Engineer: A leucine at the end of a target helix sits among side chains from two binder helices, with acidic residues farther along the site. The target is a response regulatory domain-containing protein from Methylobacteriaceae: MQQTVSSGGAYGVQVLIAGRHKQWRDDVAAQLRRAGFAPTTVDCGVDAMTVLALGLPVDVLVTESSLSGELGSVELALEARALRPDLPIILASDGCREQVEAAELQADDLYVVAAERTDAVASTVREALNARI

The starting minibinder has 81 residues: PSERERRVASNLAIVRNFEGFATTYALRRIDRKNAEELVEELRKKAIEAAYQAESLSEFISAARDIFREFLRKVKELKAAQ

Co-folded model of the target and the binder:
């Protein structure tokens, strides 16, 4: 059995960023690092889910609604929540309302931001973490 | 213990998490007999990867490939039933 230990402040809250677009991932990671978080980026849902399934430290999942490969953002969110019920999940929507609505119907307590609003991701991460107190 | 031995032990502990997730994932989608067979296949490959990987990054990469194949097989079986 593995226990996840959150280490606040020293090396930051661990944020897993899953997104198809490299510039988006780089921008979000840069903003999260400036906010004191510890970002890790992956470019597809399978990689994101692998990190989670291996039990590696992740305090927040941020996923672009457009993910490449065999595991889309909706299934990633559902499986991540099933595996880690308390994990905050932020969906960065690129304008496809149907994907956002499908995710919201199938997973509780999703946070949604516009993908182009990369400046809003860090504040949304902090909001999601504060709600867990 | 050598650094390699510590790394392998750490990787093997991680395999247990992987197996647990795979079990739950498969049981929600396909019958128990098929789920157990696919999970056992995943477990054997993950253990081999745990011994062979020279870094955590290599282990994660191997685990990703194992999971991708597992995911494909579960989805194929689900579609056939």
């Amino acid at each position: 059995m593995q226990q996840t230990v959150s280490s606040g402040g020293a090396y930051g809250v661990q944020v897993l960023i899953a997104g198809r677009h490299k510039q988006w991932r780089d921008d979000v990671a840069a903003q999260l690092r400036r906010a004191g978080f510890a970002p890790t980026t992956v470019d597809c849902g399978v990689d994101a889910m692998t990190v989670l399934a291996l039990g590696l430290p992740v305090d927040v999942l941020v996923t672009e609604s457009s993910l490449s490969g065999e595991l889309g953002s909706v299934e990633l969110a559902l499986e991540a929540r099933a595996l880690r019920p308390d994990l905050p999940i932020i969906l960065a929507s690129d304008g496809c309302r149907e994907q956002v609505e499908a995710a919201e119907l199938q997973a509780d307590d999703l946070y949604v931001v516009a993908a182009e609003r990369t400046d809003a991701v860090a504040s949304t991460v902090r909001e999601a973490l504060n709600a867990r107190i | 213990p050598s650094e390699r031995e510590r790394r392998v032990a750490s990787n093997l502990a991680i395999v247990r998490n992987f197996e647990g997730f795979a079990t739950t994932y498969a049981l929600r989608r396909i019958d128990r007999k098929n789920a157990e067979e696919l999970v056992e296949e995943l477990r054997k490959k993950a253990i081999e990867a745990a011994y062979q990987a020279e870094s955590l990054s290599e282990f994660i990469s191997a685990a990703r490939d194992i999971f991708r194949e597992f995911l494909r097989k579960v989805k194929e079986l689900k579609a056939a039933q």

How are its variants judged?

Analyst: Every structure and binding effect here is computed rather than measured. Each candidate carries binder mutations and is compared with the template, the best design so far.

Engineer: What about Asn17Gln with Phe67Leu? In helix 1, Asn17 touches target Leu54 and Gly55, hydrogen-bonding to the Leu54 backbone. In helix 3, Phe67 rests against target Val46 and Met49.

Analyst: The pair outperforms the start in silico and becomes the template. Gln17 only grazes the target, while Leu67 keeps both partners and, like binder Arg64, gains target Thr50. Leucine may fit this patch better, though the pairing prevents assigning credit.

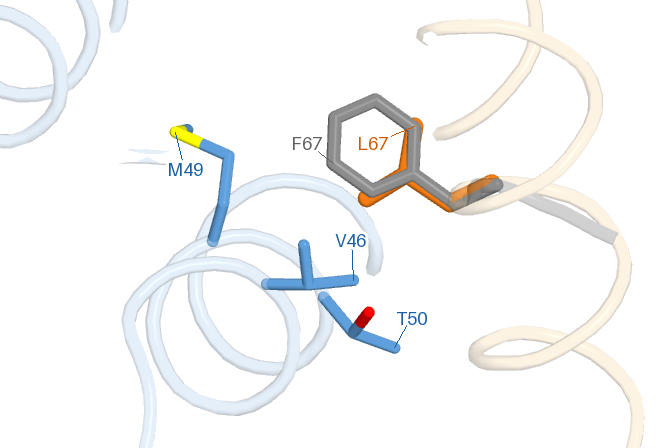
Phe67Leu beside target Val46, Met49 and Thr50, with the old side chain gray, the new orange and target residues blue. Only one of the repeated predictions is pictured each time, with dashes for its possible hydrogen bonds; the text goes by what most predictions agree on, which may be fewer bonds.

Engineer: Arg68 touches target Val46 and forms a salt bridge with Glu70. How does Arg68Asn fare?

Analyst: It ranks level with the template, which stays. The shorter asparagine scarcely reaches either partner, suggesting that this bridge adds little.

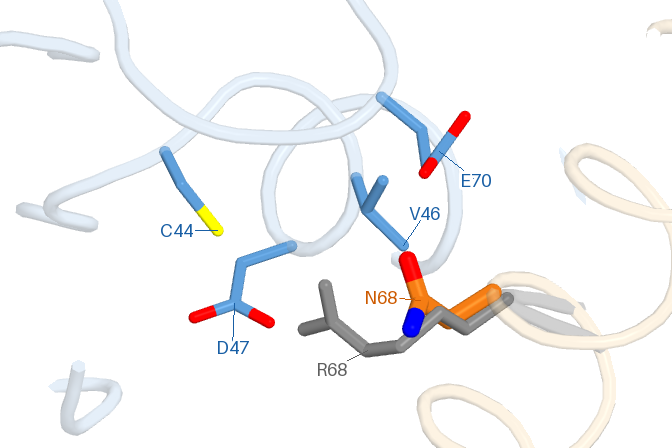
Arg68Asn near target Val46 and Glu70.

Engineer: And Phe18Met with Arg64Ser? Phe18 covers target Ala53 and Leu54, with a backbone hydrogen bond to Ala53. Arg64 meets target Thr50 and bridges to Asp47.

Analyst: This candidate underperforms in silico. Met18 retains only Leu54, and Ser64 hydrogen-bonds to Asp47 and Thr50. Losing the Ala53 contacts, the salt bridge or both could be responsible.

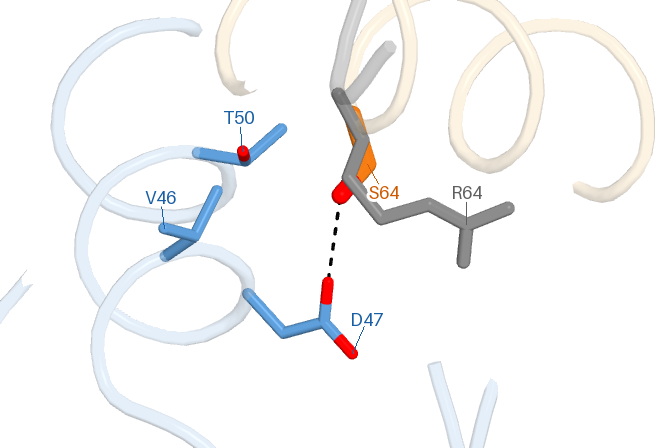
Arg64Ser near target Val46, Asp47 and Thr50.

Engineer: Suppose Phe18Ala removes that ring while Arg28Met replaces an arginine paired with target Glu79?

Analyst: It underperforms severely in silico, and no reliable bound arrangement emerges. Giving up hydrophobic cover and a charge pair together probably leaves too little to position helix 1.

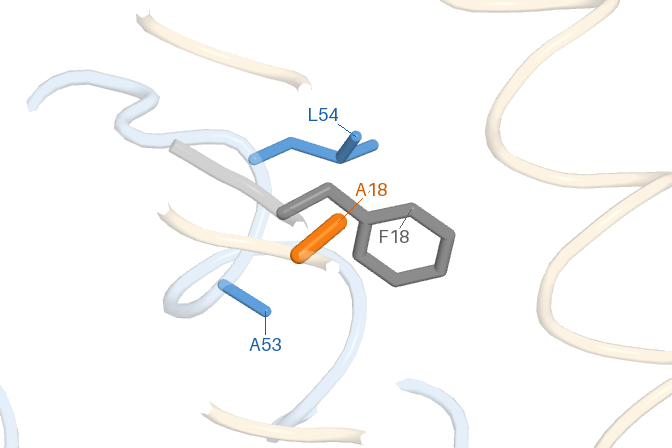
Phe18Ala beside target Ala53 and Leu54.

Engineer: Tyr25 hydrogen-bonds to target Glu75 and lies against Glu79. What does Tyr25His do?

Analyst: It underperforms by a wide margin in silico. His25 bonds to Glu79 instead, while binder Lys75 loses its bridge to target Glu75 and binder Arg64 loses target Thr50. Histidine seems too short to replace tyrosine's link to Glu75.

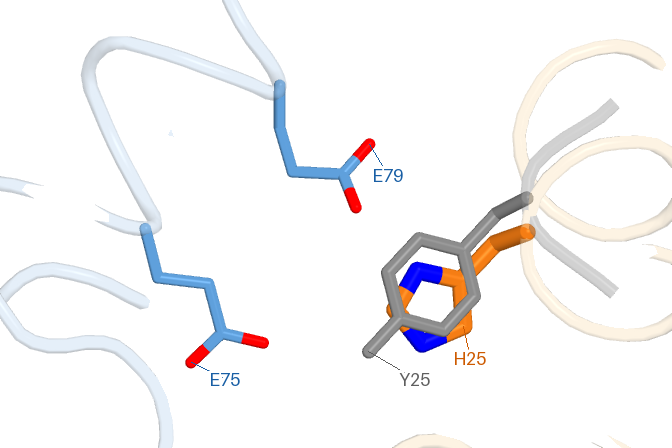
Tyr25His beside target Glu75 and Glu79.

Engineer: How about Phe18Asp with Arg68Ser, replacing the ring on target Ala53 and Leu54 and the arginine on target Val46 and Glu70?

Analyst: That candidate heavily underperforms in silico, with no dependable placement on the target. A charge against a nonpolar patch is the likelier cause, since position 68 tolerates asparagine, but neither mutation is isolated.

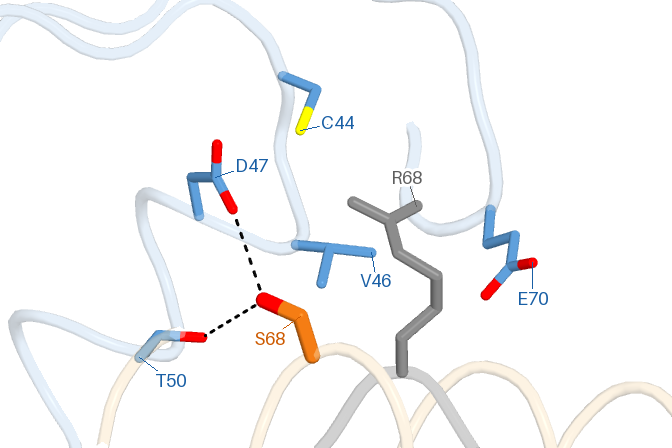
Arg68Ser near target Val46, Asp47 and Glu70.

Engineer: What of Gln17Asn with Ala63Met? Gln17 skims target Ala53, Leu54 and Gly55, and Ala63 sits against Leu54.

Analyst: In silico, the pair greatly underperforms. Asn17 still only skims, Met63 finds no stable contact, and binder Ile60 and Arg64 lose target Leu56 and Thr50, respectively. Methionine may be too bulky here, although it is not tested alone.

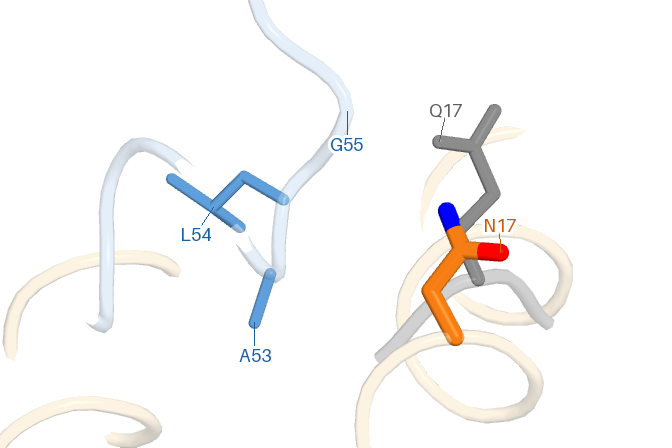
Gln17Asn near target Ala53, Leu54 and Gly55.

Engineer: Neither Val8 in helix 1 nor Asp31 in a loop holds a target contact. What happens with Val8Ile and Asp31Thr?

Analyst: The candidate ties with the template and is not kept. Both new residues also stay clear of the target.

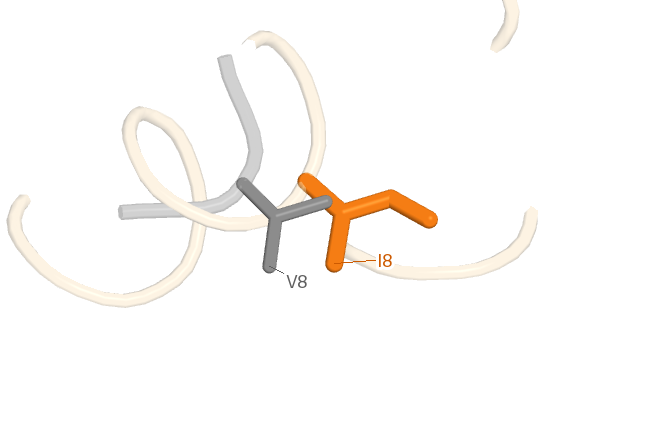
Val8Ile, with no target residue close enough to draw.

Engineer: And Thr24Ala with Arg68Glu? Thr24, in helix 1, has no lasting partner, while Arg68 meets target Val46 and Glu70.

Analyst: Together they outperform in silico, giving a new template. Ala24 remains without a partner, and Glu68 keeps Val46 but loses the bridge. The contacts do not explain the gain, though alanine may stabilize the helix.

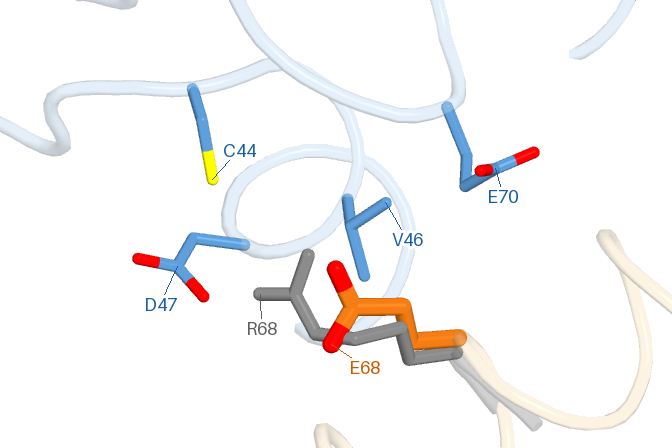
Arg68Glu near target Val46, Asp47 and Glu70.

Engineer: Gln17 brushes the target around Leu54, and Glu37 in helix 2 has no target partner. How do Gln17Asn and Glu37Arg compare?

Analyst: They come out about even, so the template stands. Asn17 regains its hydrogen bond to the Leu54 backbone, apparently with little benefit.

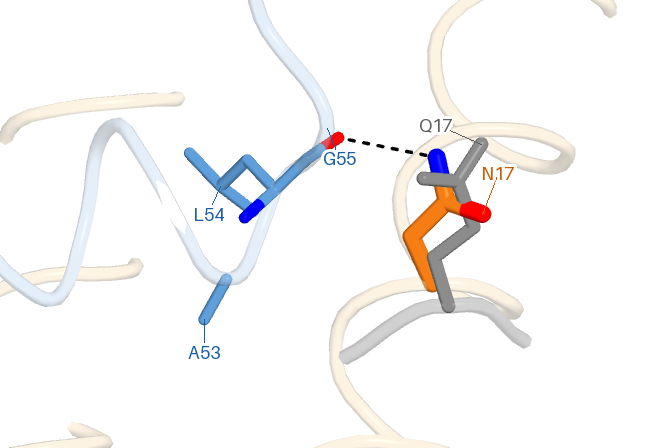
Gln17Asn beside target Ala53, Leu54 and Gly55.

Engineer: Binder Ala46, also in helix 2, makes no steady contact with the target. What about Ala46Gly?

Analyst: It underperforms sharply in silico. Gly46 has no partner either, so contacts offer no explanation. Glycine's flexibility may destabilize the helix and the fold behind the interface.

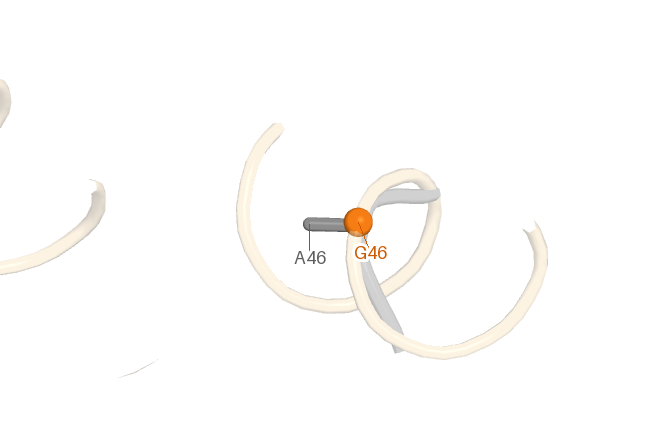
Ala46Gly, with no target residue near enough to show.

Engineer: Arg64 lies on target Thr50 and pairs with Asp47. What does Arg64Tyr give?

Analyst: A comparable result, leaving the template unchanged. Tyr64 leans on Asp47 without a salt bridge, and binder Glu68 loses target Val46. A positive charge seems optional here.

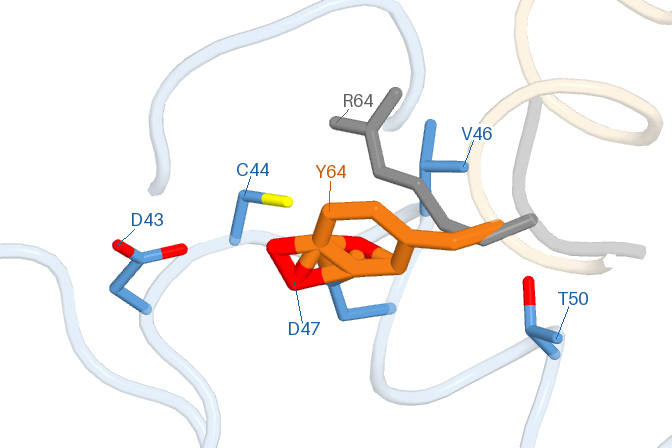
Arg64Tyr near target Val46, Asp47 and Thr50.

Engineer: What about Phe21Ile with Tyr25Phe? Phe21 covers target Met49 and Ala53, while Tyr25 engages target Glu75 and Glu79.

Analyst: In silico this underperforms drastically, and the modelled complex is too uncertain to read. Losing the ring at 21 could weaken nonpolar packing, and losing the hydroxyl at 25 removes a hydrogen-bond donor. Either or both may matter.

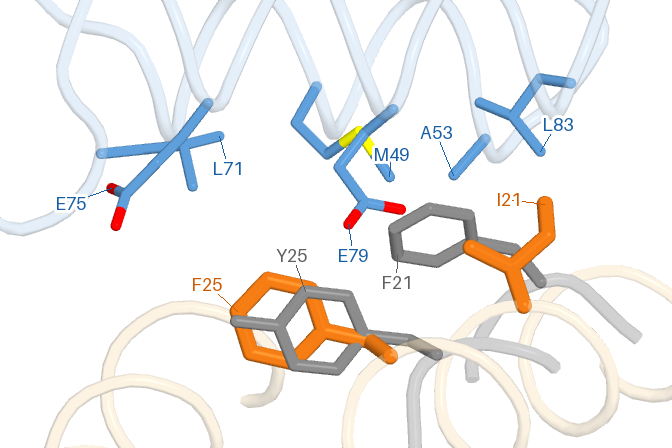
Phe21Ile and Tyr25Phe near target Met49, Ala53, Glu75 and Glu79.

Engineer: Arg28 bridges to target Glu79, and Arg64 contacts target Asp47 and Thr50. How does Arg28Ala with Arg64Lys fare?

Analyst: It underperforms in silico. Ala28 loses Glu79, while Lys64 keeps the Asp47 bridge but not Thr50. Binder Glu68 also leaves target Val46, and binder Arg72 loses a bridge to target Glu70. The missing charge at 28 is a plausible, unisolated cause.

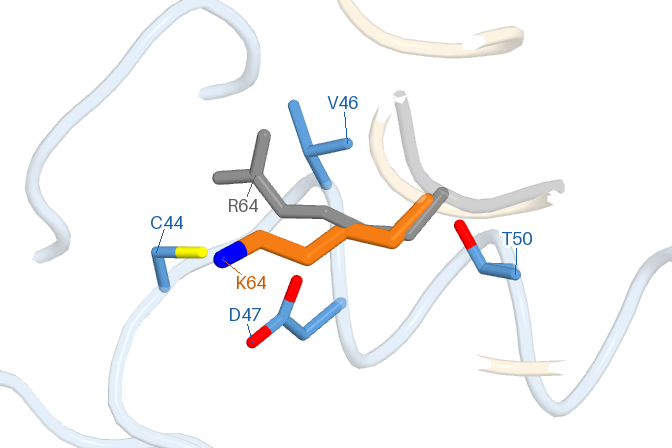
Arg64Lys near target Val46, Asp47 and Thr50.

Engineer: And Arg28Ala with Arg29Asn? Both arginines pair with target Glu79, and Arg29 also reaches target Glu75.

Analyst: The combination underperforms markedly in silico, a large setback. Neither replacement holds a contact, suggesting that this acidic patch needs positive partners.

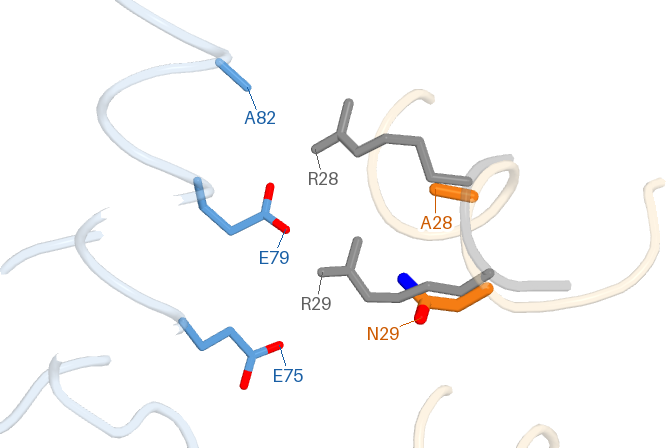
Arg28Ala and Arg29Asn near target Glu75, Glu79 and Ala82.

Engineer: In helix 3, Arg72 pairs with target Glu70, while Lys75 bonds to that residue's backbone and bridges to target Glu75. What of Arg72Tyr with Lys75Asn?

Analyst: They underperform in silico. Tyr72 hardly reaches Glu70, Asn75 disengages, and binder Tyr25 and Arg29 lose their links to target Glu75. Lys75 may help organize that network, though both mutations could contribute.

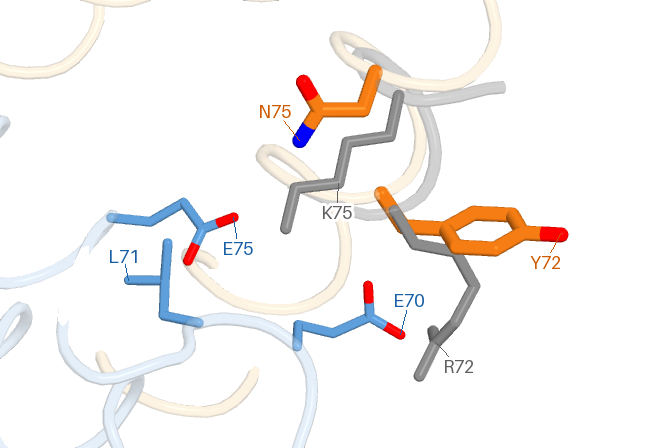
Arg72Tyr and Lys75Asn near target Glu70, Leu71 and Glu75.

Engineer: Suppose Arg64Lys comes with Glu68Arg? Arg64 touches target Asp47 and Thr50, and Glu68 only target Val46.

Analyst: The candidate roughly matches the template without replacing it. Lys64 preserves both contacts, and Arg68 bridges to target Asp47 and Glu70, while binder Arg72 loses Glu70. Extra charge pairs here appear to bring no net gain.

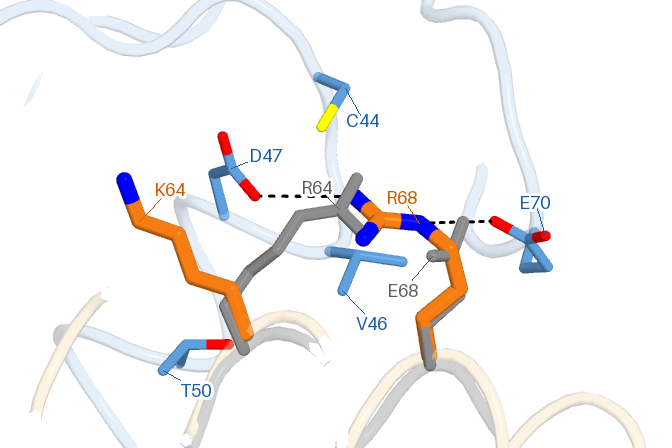
Arg64Lys and Glu68Arg near target Val46, Asp47, Thr50 and Glu70.

Engineer: Ile14, in helix 1, rests on target Leu54. What does Ile14Met do?

Analyst: It outperforms in silico and is carried forward. Met14 keeps Leu54 and adds target Leu56, and binder Phe59 now meets Leu54 too, although binder Glu68 loses target Val46. The longer, flexible side chain probably covers the two leucines more fully.

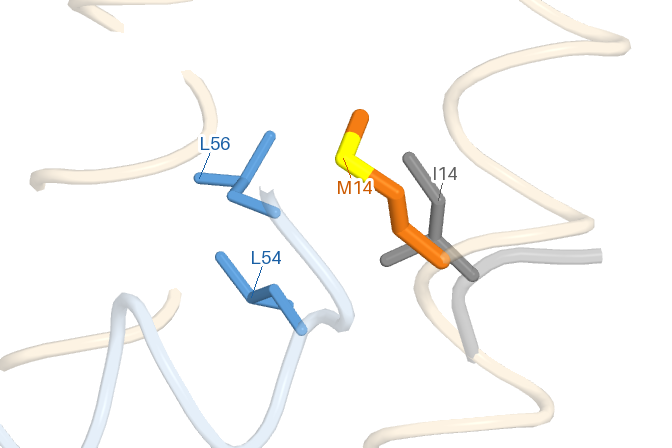
Ile14Met beside target Leu54 and Leu56.

Engineer: Gln17 now lies against target Leu54 and Gly55, while Gly20 in helix 1 has no partner. How about Gln17Asn with Gly20Lys?

Analyst: The ranking is essentially unchanged, and the template stays. Asn17 bonds to the Leu54 backbone, again without evident benefit, and Lys20 finds no lasting contact.

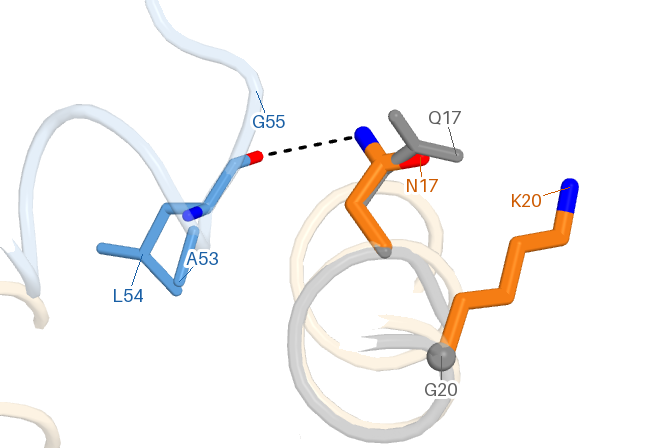
Gln17Asn and Gly20Lys near target Ala53, Leu54 and Gly55.

Engineer: Which design ranks highest overall?

Analyst: The one carrying Ile14Met, Asn17Gln, Thr24Ala, Phe67Leu and Arg68Glu. It far outperforms the start in silico, with a confidently predicted interface: PSERERRVASNLAMVRQFEGFATAYALRRIDRKNAEELVEELRKKAIEAAYQAESLSEFISAARDILEEFLRKVKELKAAQ

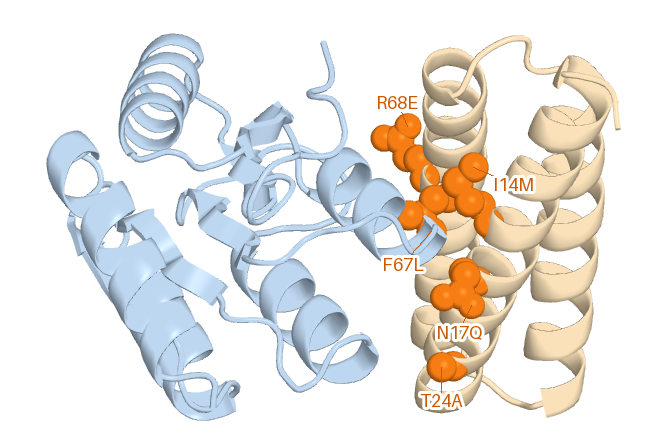
The final complex, with the target pale blue, the binder pale orange and side chains that differ from the start as orange spheres.

Engineer: So what does this target want from a binder?

Analyst: The predictions favor nonpolar cover around target Leu54 and Leu56, supplied by binder Met14, Phe18, Phe59, Ile60 and a small Ala63. Binder Phe21 and Leu67 extend that cover over target Met49 and its neighbors. At target Glu75 and Glu79, they favor a hydrogen-bonding tyrosine at binder position 25 and long, positive side chains at 28, 29 and 75.

Binder positions 17, 64 and 68 are more forgiving, and added polar contacts there need not improve predicted binding. The clearest things to avoid are histidine at 25 and glycine at 46 in the binder's supporting helix. Paired mutations also argue against removing the rings at 18 and 21, enlarging 63, or stripping positive charge from the residues facing the acidic patch.